Side-chain changes in a minibinder against a Neocallimastigaceae mitogen-activated protein kinase

The target was a mitogen-activated protein kinase from Neocallimastigaceae, possibly just one domain of it.

Target sequence: MDIQKEFDNIISKTQGLQAIIVSDKDGVILIQSTNPAFSLNNIDSSLSTSFAVACDQIGKIGLSKNKSITTFYKYHQMIQFNYNPLIITFIADKNANTGYLLNIGNDFEKPLSAIANSIVNSENNNYNNKQ

Starting binder sequence: MLIEIYNENPEVDDDEIAVIFEQEDDDGDEFYFVFIFDSDNDDKLEKFEFYSKDGKIDEEDFTKKQKKTLRKLNKQLKKIKKKIIN

Computed backbone of the complex, before any changes:
């Protein structure tokens, strides 16, 4: 499966969906797809790290594990899926269908697990070269 | 309740921000935490709601440790709010 093309296709056919971002907990962006008219100038690494800390904090309440966090702002909504070690972030118009977006994100759990395993193997090799 | 929210969006005024955690327990039951903040300069937590499959859970049923964890979480949610594109 070509994940980049799949994300581009989903954005093109989903009303109000503006961006799909796959990152790790440190905020390193691995895959990014955006509506050409949408600007991501304010997205940085602290978005992913804040999500990771929030998931850890809510887990300490007990009873449950985090699957996602949905945030509604004035003009946008953001959905972040906890697919440890990866985070998928959707950015959409506030009026986009949240339930449809949640269903889309849930469909990517298995494909992203395969990507996460590939990244772990690649990081071991890159770590040796980058230090 | 939260499934119905995603079809109509939460009742969130233009000067409010809603943060909704979707949680799942070991049995596969869904839990939702809903935090409503005032978005005007203060980012104060205005409302907190907790929902299980059996309905709304009262805040008074949380332990003191759980309430302390929720206060720490509030600080992290302010960071999430600040990082989204306006």
């Amino acid at each position: 499966m070509d994940i980049q093309k799949e994300f581009d296709n989903i954005i093109s056919k989903t009303q109000g969906l503006q961006a799909i971002i796959v990152s790790d907990k440190d905020g390193v962006i691995l895959i990014q797809s955006t509506n050409p008219a949408f600007s991501l100038n304010n997205i940085d690494s602290s978005l992913s790290t804040s999500f990771a800390v929030a998931c850890d904090q809510i887990g300490k309440i007990g009873l449950s594990k985090n699957k996602s966090i949905t945030t509604f702002y004035k003009y946008h909504q953001m959905i972040q899926f906890n697919y440890n070690p990866l985070i998928i972030t959707f950015i959409a118009d506030k009026n986009a269908n949240t339930g449809y977006l949640l269903n889309i994100g849930n469909d990517f759990e298995k494909p992203l697990s395969a990507i996460a395993n590939s990244i772990v193997n690649s990081e071991n090799n890159n770590y040796n070269n980058k230090q | 309740m939260l499934i119905e929210i995603y079809n109509e969006n939460p009742e969130v005024d233009d000067d409010e921000i809603a943060v909704i955690f979707e949680q799942e327990d070991d049995d596969g039951d869904e839990f939702y935490f809903v935090f409503i903040f005032d978005s005007d300069n203060d980012d104060k937590l205005e409302k907190f709601e907790f929902y299980s499959k059996d309905g709304k859970i009262d805040e008074e049923d949380f332990t003191k440790k759980q309430k302390k964890t929720l206060r720490k979480l509030n600080k992290q949610l302010k960071k999430i709010k600040k990082k989204i594109i306006n």

All structures and outcomes here were computed, so each verdict rests on a prediction and not an assay.

The first step made p.Lys83Leu, and the binder bearing it was predicted to engage the target more tightly than the starting design. Near the end of the binder's second helix, Lys83 had formed a salt bridge with the target's Asp44. Leucine gave that up and settled against the target's Ser46 and Leu47, which suggested that this spot suited a nonpolar side chain better than an ion pair. This design became the template for further changes.

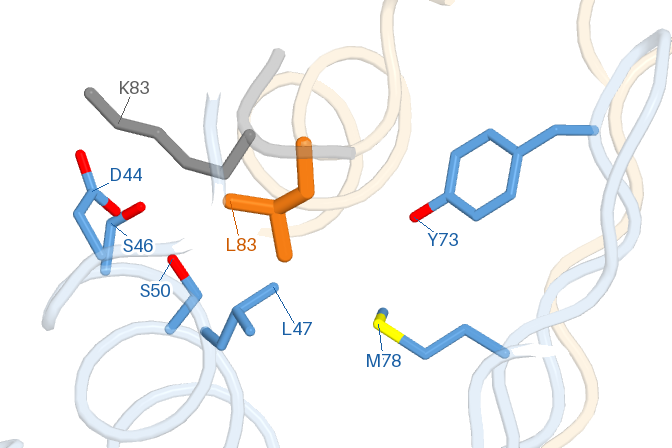
The change p.Lys83Leu, old side chain gray and new orange, with target residues including Asp44, Ser46 and Leu47 in blue. Each close-up shows one of several predicted models, with close polar atoms joined by dashes; the text follows the consensus of the predictions, so the two can differ.

Per the model, p.Glu16Asp probably left recognition of the target intact. This binder loop residue only grazed the target's Phe72 as glutamate, and Phe72 and Lys94 as aspartate, so shortening it put little at stake. The template was kept.

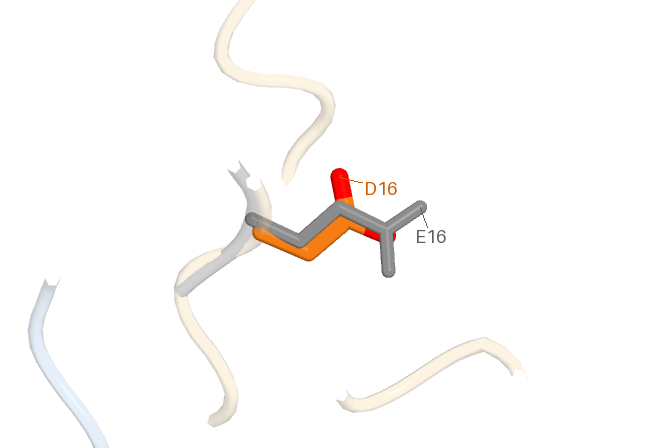
The change p.Glu16Asp, with no target residue near enough to be drawn.

The pair p.Gln76Val and p.Leu83Val seemed binding-neutral in the prediction. In the binder's second helix, Val76 lost the glutamine's hydrogen bonds to the target's Ser50 but still lay against Ser50, Val53 and Ala54. Val83 hardly reached the target's Leu47, so the earlier gain may have owed as much to removing lysine as to leucine's fit. Neither change was retained.

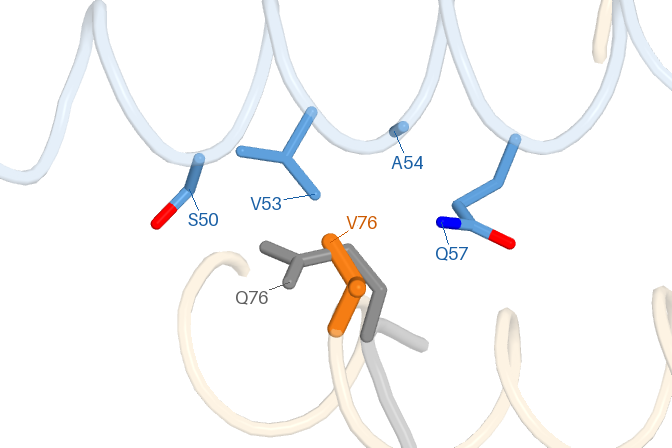
The change p.Gln76Val beside the target's Ser50, Val53, Ala54 and Gln57.

In the modelled complex, the variant with p.Ile17Phe and p.Glu22Arg bound about as favorably as the template. Both sat in the binder's first strand, which paired with a target strand. Phe17 touched the target's Thr71 as well as Tyr73. Arg22 lost the salt bridge to the target's Lys67 and the side-chain hydrogen bond to Ser68, but kept the backbone pairing and still lay along Lys67. The binder's Glu24 took up a salt bridge to that lysine, perhaps compensating. The template stood.

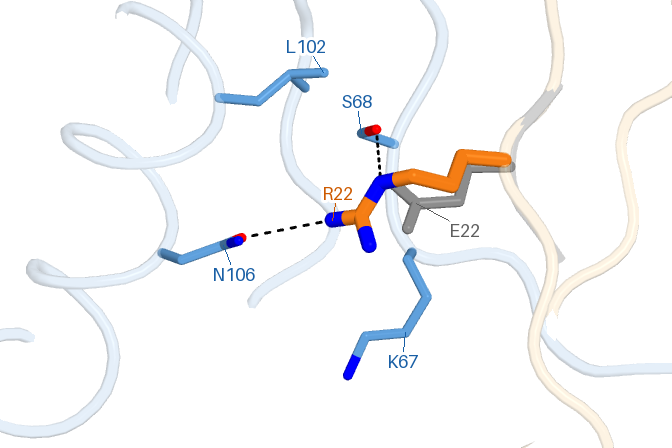
The change p.Glu22Arg with the target's Lys67, Ser68, Leu102 and Asn106.

Introducing p.Lys81Met into the binder left predicted binding as it was. Either side chain at this second-helix position merely brushed the target's Tyr73, so the more hydrophobic methionine apparently had little to bury itself against. It was not taken forward.

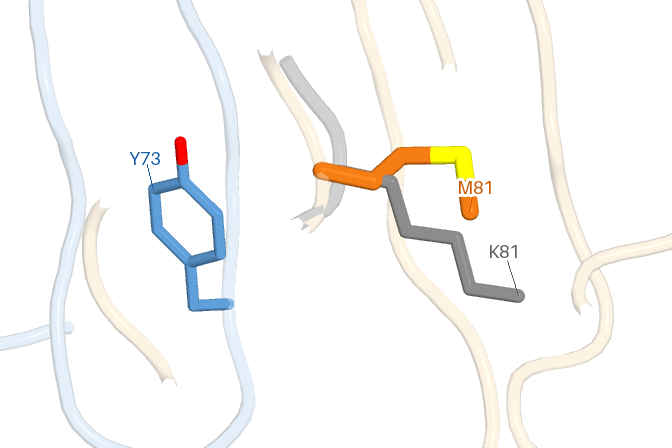
The change p.Lys81Met near the target's Tyr73.

When it came to p.Phe21Ile with p.Ile84Val, predicted binding got worse. The binder's Phe21 had reached from the first strand to the target's Ala54, Ile58 and Ile69, and isoleucine no longer reached Ala54. In the second helix, Val84 kept the target's Tyr73 and Met78 but traded Leu40 and His76 for Leu47. Smaller side chains may have left these hydrophobic surfaces underfilled, though the blame could not be divided between them. Both were dropped.

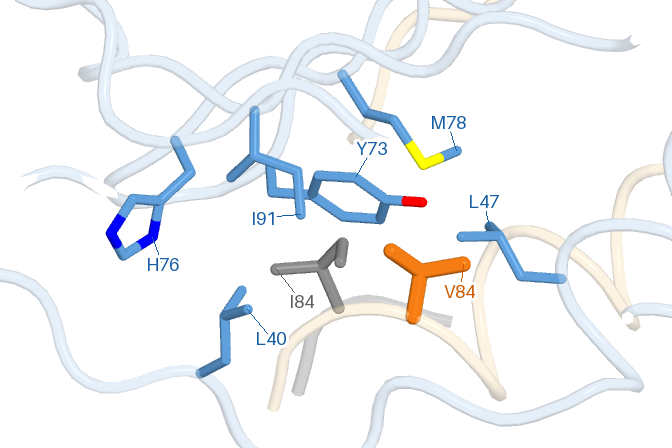
The change p.Ile84Val among the target's Leu40, Leu47, Tyr73, His76 and Met78.

The binder bearing p.Leu2Ile was expected to engage the target about as tightly as the template did. Leu2, in the first helix, had rested on the target's Leu102, whereas isoleucine found no lasting partner. That contact appeared dispensable, and the template was unchanged.

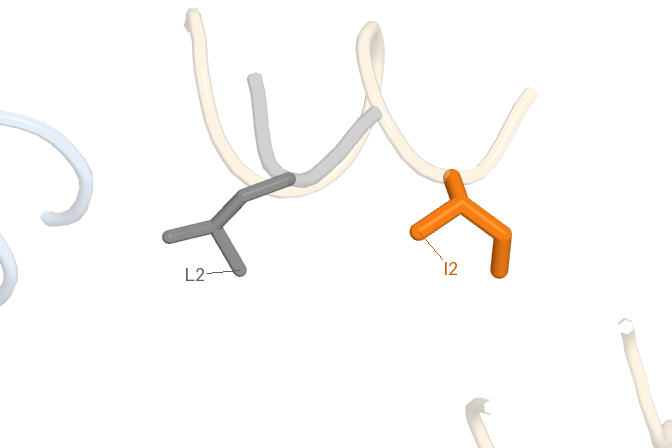
The change p.Leu2Ile, with the old binder laid onto the new pose and no target residue close enough to show.

According to the model, p.Ile17Val with p.Asn86Thr probably preserved recognition of the target. Valine still met the target's Tyr73 from the first strand despite being a carbon shorter. The binder's terminal residue only skimmed the target's Leu40, Tyr75 and His76 in either form. The pair was set aside.

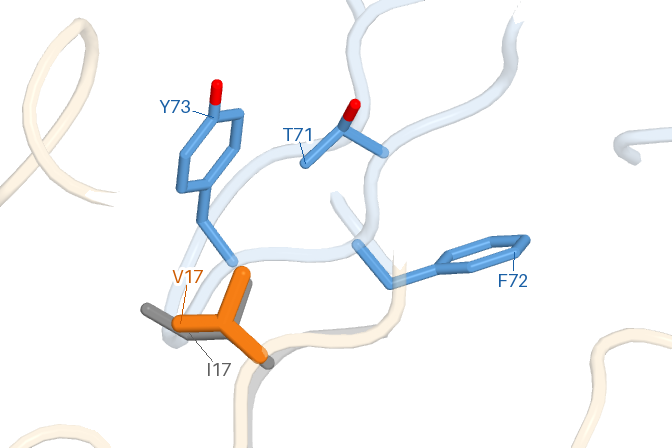
The change p.Ile17Val beside the target's Thr71, Phe72 and Tyr73.

The change p.Tyr6Phe looked neutral for computed binding. The ring, on the binder's first helix, stayed against the target's Thr98 and Leu102 and also met Phe72. The hydroxyl seemed to add little on this largely nonpolar patch, but tyrosine remained in the template.

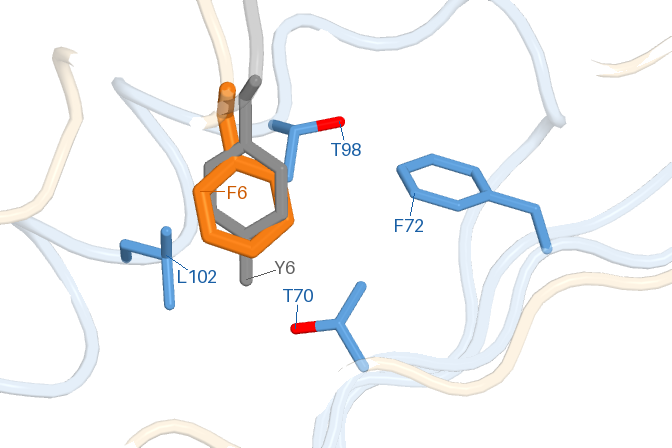
The change p.Tyr6Phe with the target's Thr70, Phe72, Thr98 and Leu102.

In the predicted complex, the variant with p.Pro10Lys and p.Ile84Leu bound more favorably than the template. Pro10, in the loop after the binder's first helix, had simply leaned on the target's Phe72. Lysine kept that contact and added hydrogen bonds to the target's Thr98 and the backbone of Lys94 and Ala96, as a long side chain tipped with a donor can. Leu84 held the target's Tyr73 and Met78 while releasing Leu40 and His76. The new hydrogen bonds offered a plausible explanation, but neither change was tested alone. Both entered the template.

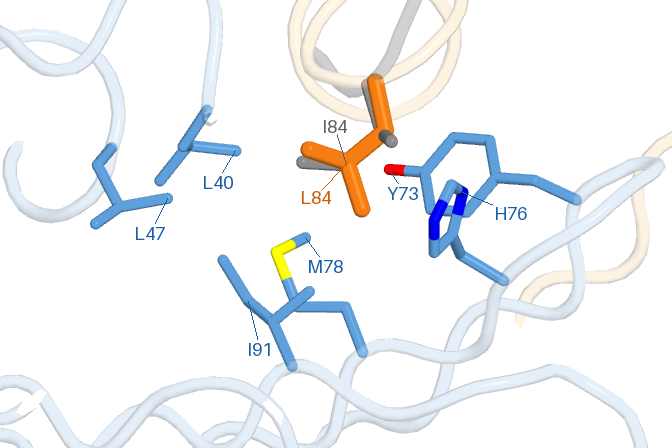
The change p.Ile84Leu among the target's Leu40, Leu47, Tyr73, His76 and Met78.

Placing p.Gln76Glu in the binder left modelled binding as it stood. Glutamate stayed on the target's Val53, lost Ala54 and made a hydrogen bond to Ser50. Like the earlier valine, it suggested a tolerant position, and it was not kept.

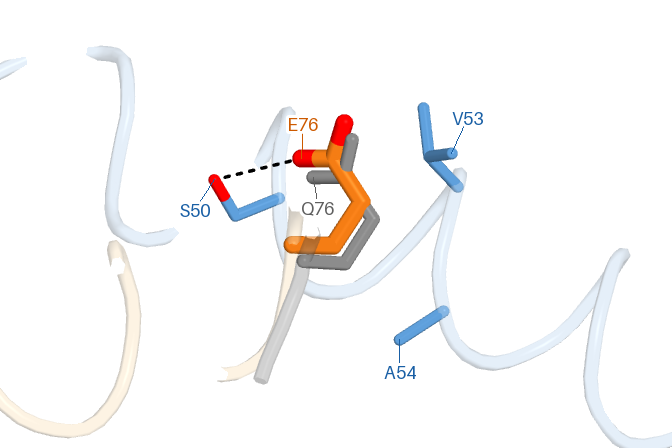
The change p.Gln76Glu facing the target's Ser50, Val53 and Ala54.

With p.Ile17Phe, now on its own, predicted binding stayed where it was. The ring again covered the target's Thr71 along with Tyr73, while elsewhere the binder's Glu22 lost its salt bridge to the target's Lys67. Extra bulk at position 17 brought no net benefit, and isoleucine stayed.

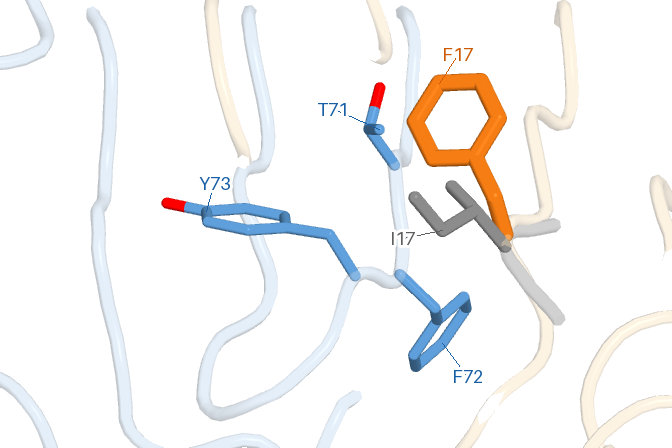
The change p.Ile17Phe beside the target's Thr71, Phe72 and Tyr73.

The binder bearing p.Ile3Val and p.Leu73Ala was predicted to engage the target about as tightly as the template. In the first helix, Val3 lost an already faint contact with the target's Gly99 and Leu102. In the second, Ala73 kept the target's Ile58 but no longer reached Ala54 or Gln57. The binder's Lys72 came against that glutamine, which may have softened the loss. The template was retained.

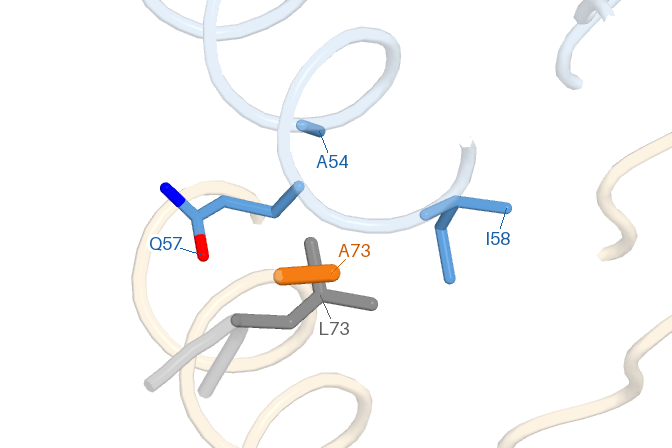
The change p.Leu73Ala opposite the target's Ala54, Gln57 and Ile58.

Per the model, p.Phe31Met with p.Ile80Ala probably left recognition of the target unaltered. Met31, in the binder's second strand, touched the target's Gly62, where phenylalanine had had no steady partner. Ala80, in the second helix, lost the contact with the target's Thr71 and a backbone hydrogen bond to Tyr73. The effects may have cancelled or both been small, and neither change was adopted.

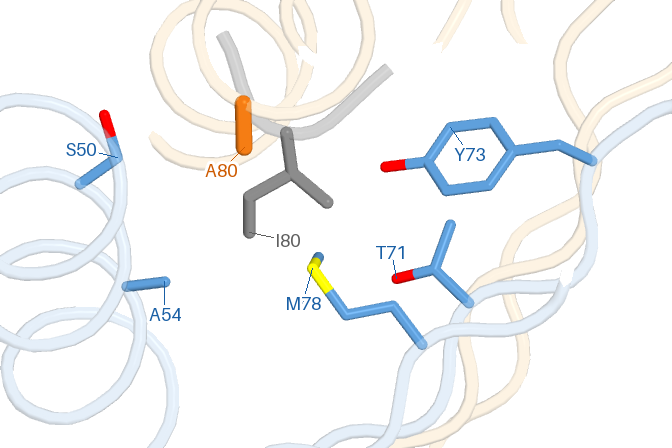
The change p.Ile80Ala near the target's Ser50, Thr71, Tyr73 and Met78.

The combination of p.Gln76Glu and p.Ile80Val appeared neutral for predicted binding. Glu76 remained on the target's Val53, and Val80, branched like isoleucine, preserved both the contact with the target's Thr71 and the backbone hydrogen bond to Tyr73. The template carried on as before.

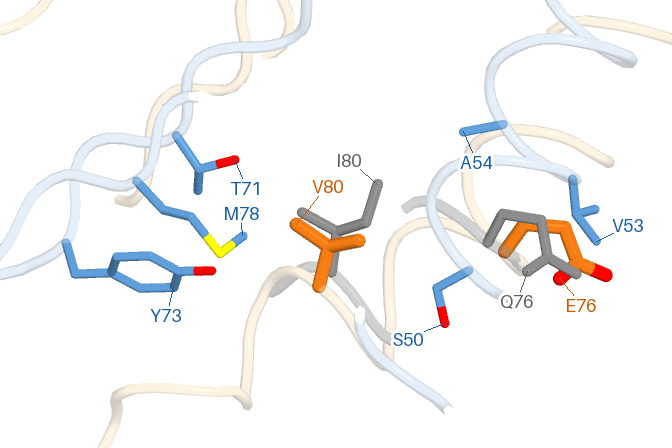
The changes p.Ile80Val and p.Gln76Glu with the target's Ser50, Val53, Ala54, Thr71 and Tyr73.

In the computed complex, the variant with p.Glu24Lys and p.Phe33Ile bound more favorably than the template. Lys24, in the binder's first strand, made the same backbone pairing with the target's Lys65 and the same contact with Lys67 as glutamate had. Ile33, in the second strand, kept the target's Ile58 and lost Ile61. These local contacts did not explain the gain, least of all with a positive charge placed beside target lysines. Farther away, the binder's Val12 gained contacts with the target's Tyr73 and Lys94, and its Ile17 reached the target's Thr71, so the binder may have seated itself differently. Both changes were carried forward.

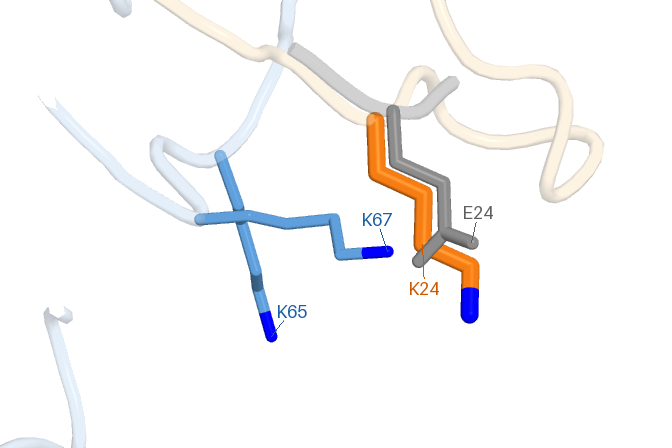
The change p.Glu24Lys beside the target's Lys65 and Lys67.

Putting p.Lys24Glu and p.Thr69Ala into the binder weakened predicted binding. Restoring glutamate again left the contacts at position 24 unchanged, while Ala69, in the second helix, kept the target's Ile61 but lost Gln57. The contacts just gained by the binder's Val12 and Ile17 disappeared. That was consistent with lysine being preferred at 24, but the alanine could also have been responsible. Both were discarded.

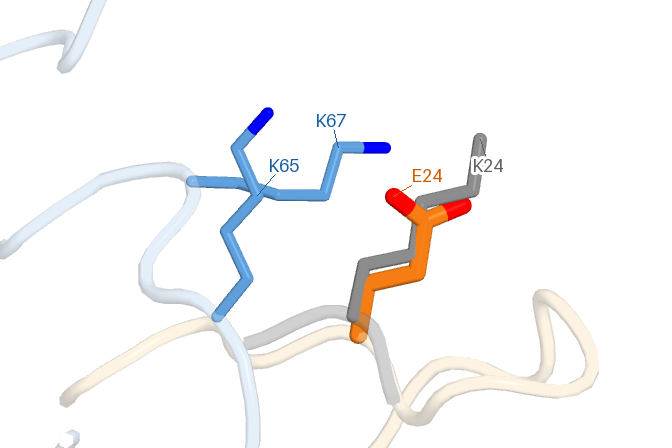
The change p.Lys24Glu beside the target's Lys65 and Lys67.

As for p.Glu22Ala, predicted binding got worse. Alanine preserved the first strand's backbone pairing with the target's Lys67 and Ser68, but lost the packing against both, the salt bridge and the side-chain hydrogen bond. Since arginine had been tolerated here in an earlier pair, the likelier need was a long side chain lying along Lys67, more than a negative charge as such. Glutamate was kept.

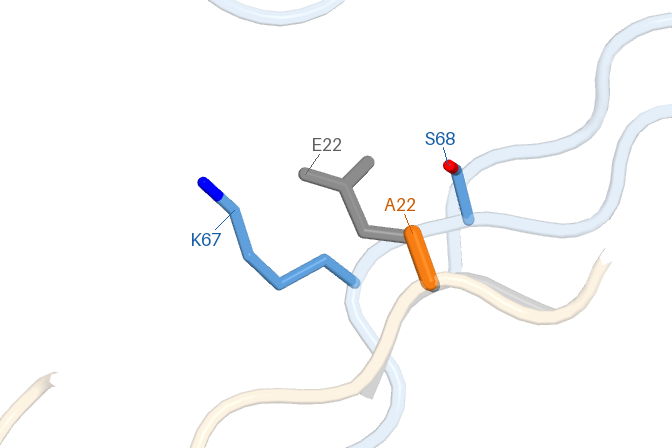
The change p.Glu22Ala with the target's Lys67 and Ser68.

The best design overall carried p.Pro10Lys, p.Glu24Lys, p.Phe33Ile, p.Lys83Leu and p.Ile84Leu. Its predicted binding was far better than that of the start, and its interface was modelled with confidence.

Final binder sequence: MLIEIYNENKEVDDDEIAVIFEQKDDDGDEFYIVFIFDSDNDDKLEKFEFYSKDGKIDEEDFTKKQKKTLRKLNKQLKKIKKLLIN

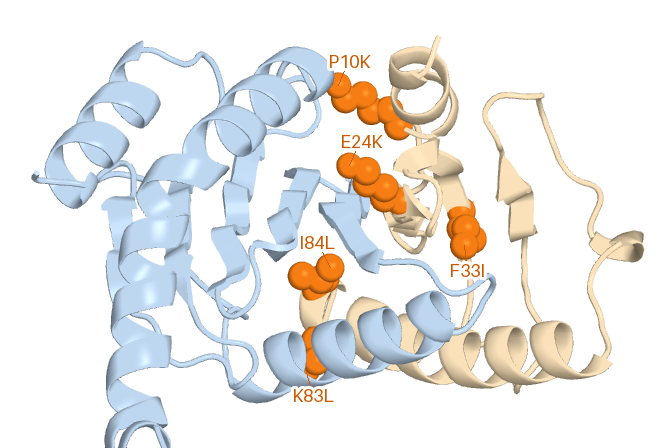
The whole final complex, target pale blue and binder pale orange, with side chains that differ from the start as orange spheres.

For this target, the predictions favored a binder strand paired with the target's backbone through binder residues 18, 20, 22 and 24. Along it they favored a long side chain at 22 against the target's Lys67, and Phe21 over the target's Ala54, Ile58 and Ile69. The binder's second helix did best with nonpolar residues at 83 and 84, leucines in the best design, facing the target's Leu47 and Tyr73. On the other flank, an aromatic ring at binder position 6 covered the target's Thr98 and Leu102, and Lys10 donated hydrogen bonds around the target's Lys94, Ala96 and Thr98. Support for Lys10, Phe21, Lys24, Ile33 and Leu84 came only from paired changes.

Binder positions 2, 16, 17, 76, 80 and 81 tolerated the substitutions tried, and extra contacts there did not improve predicted binding. The predictions argued against alanine at 22, lysine at 83, shrinking 21 and 84 together, and combining glutamate at 24 with alanine at 69.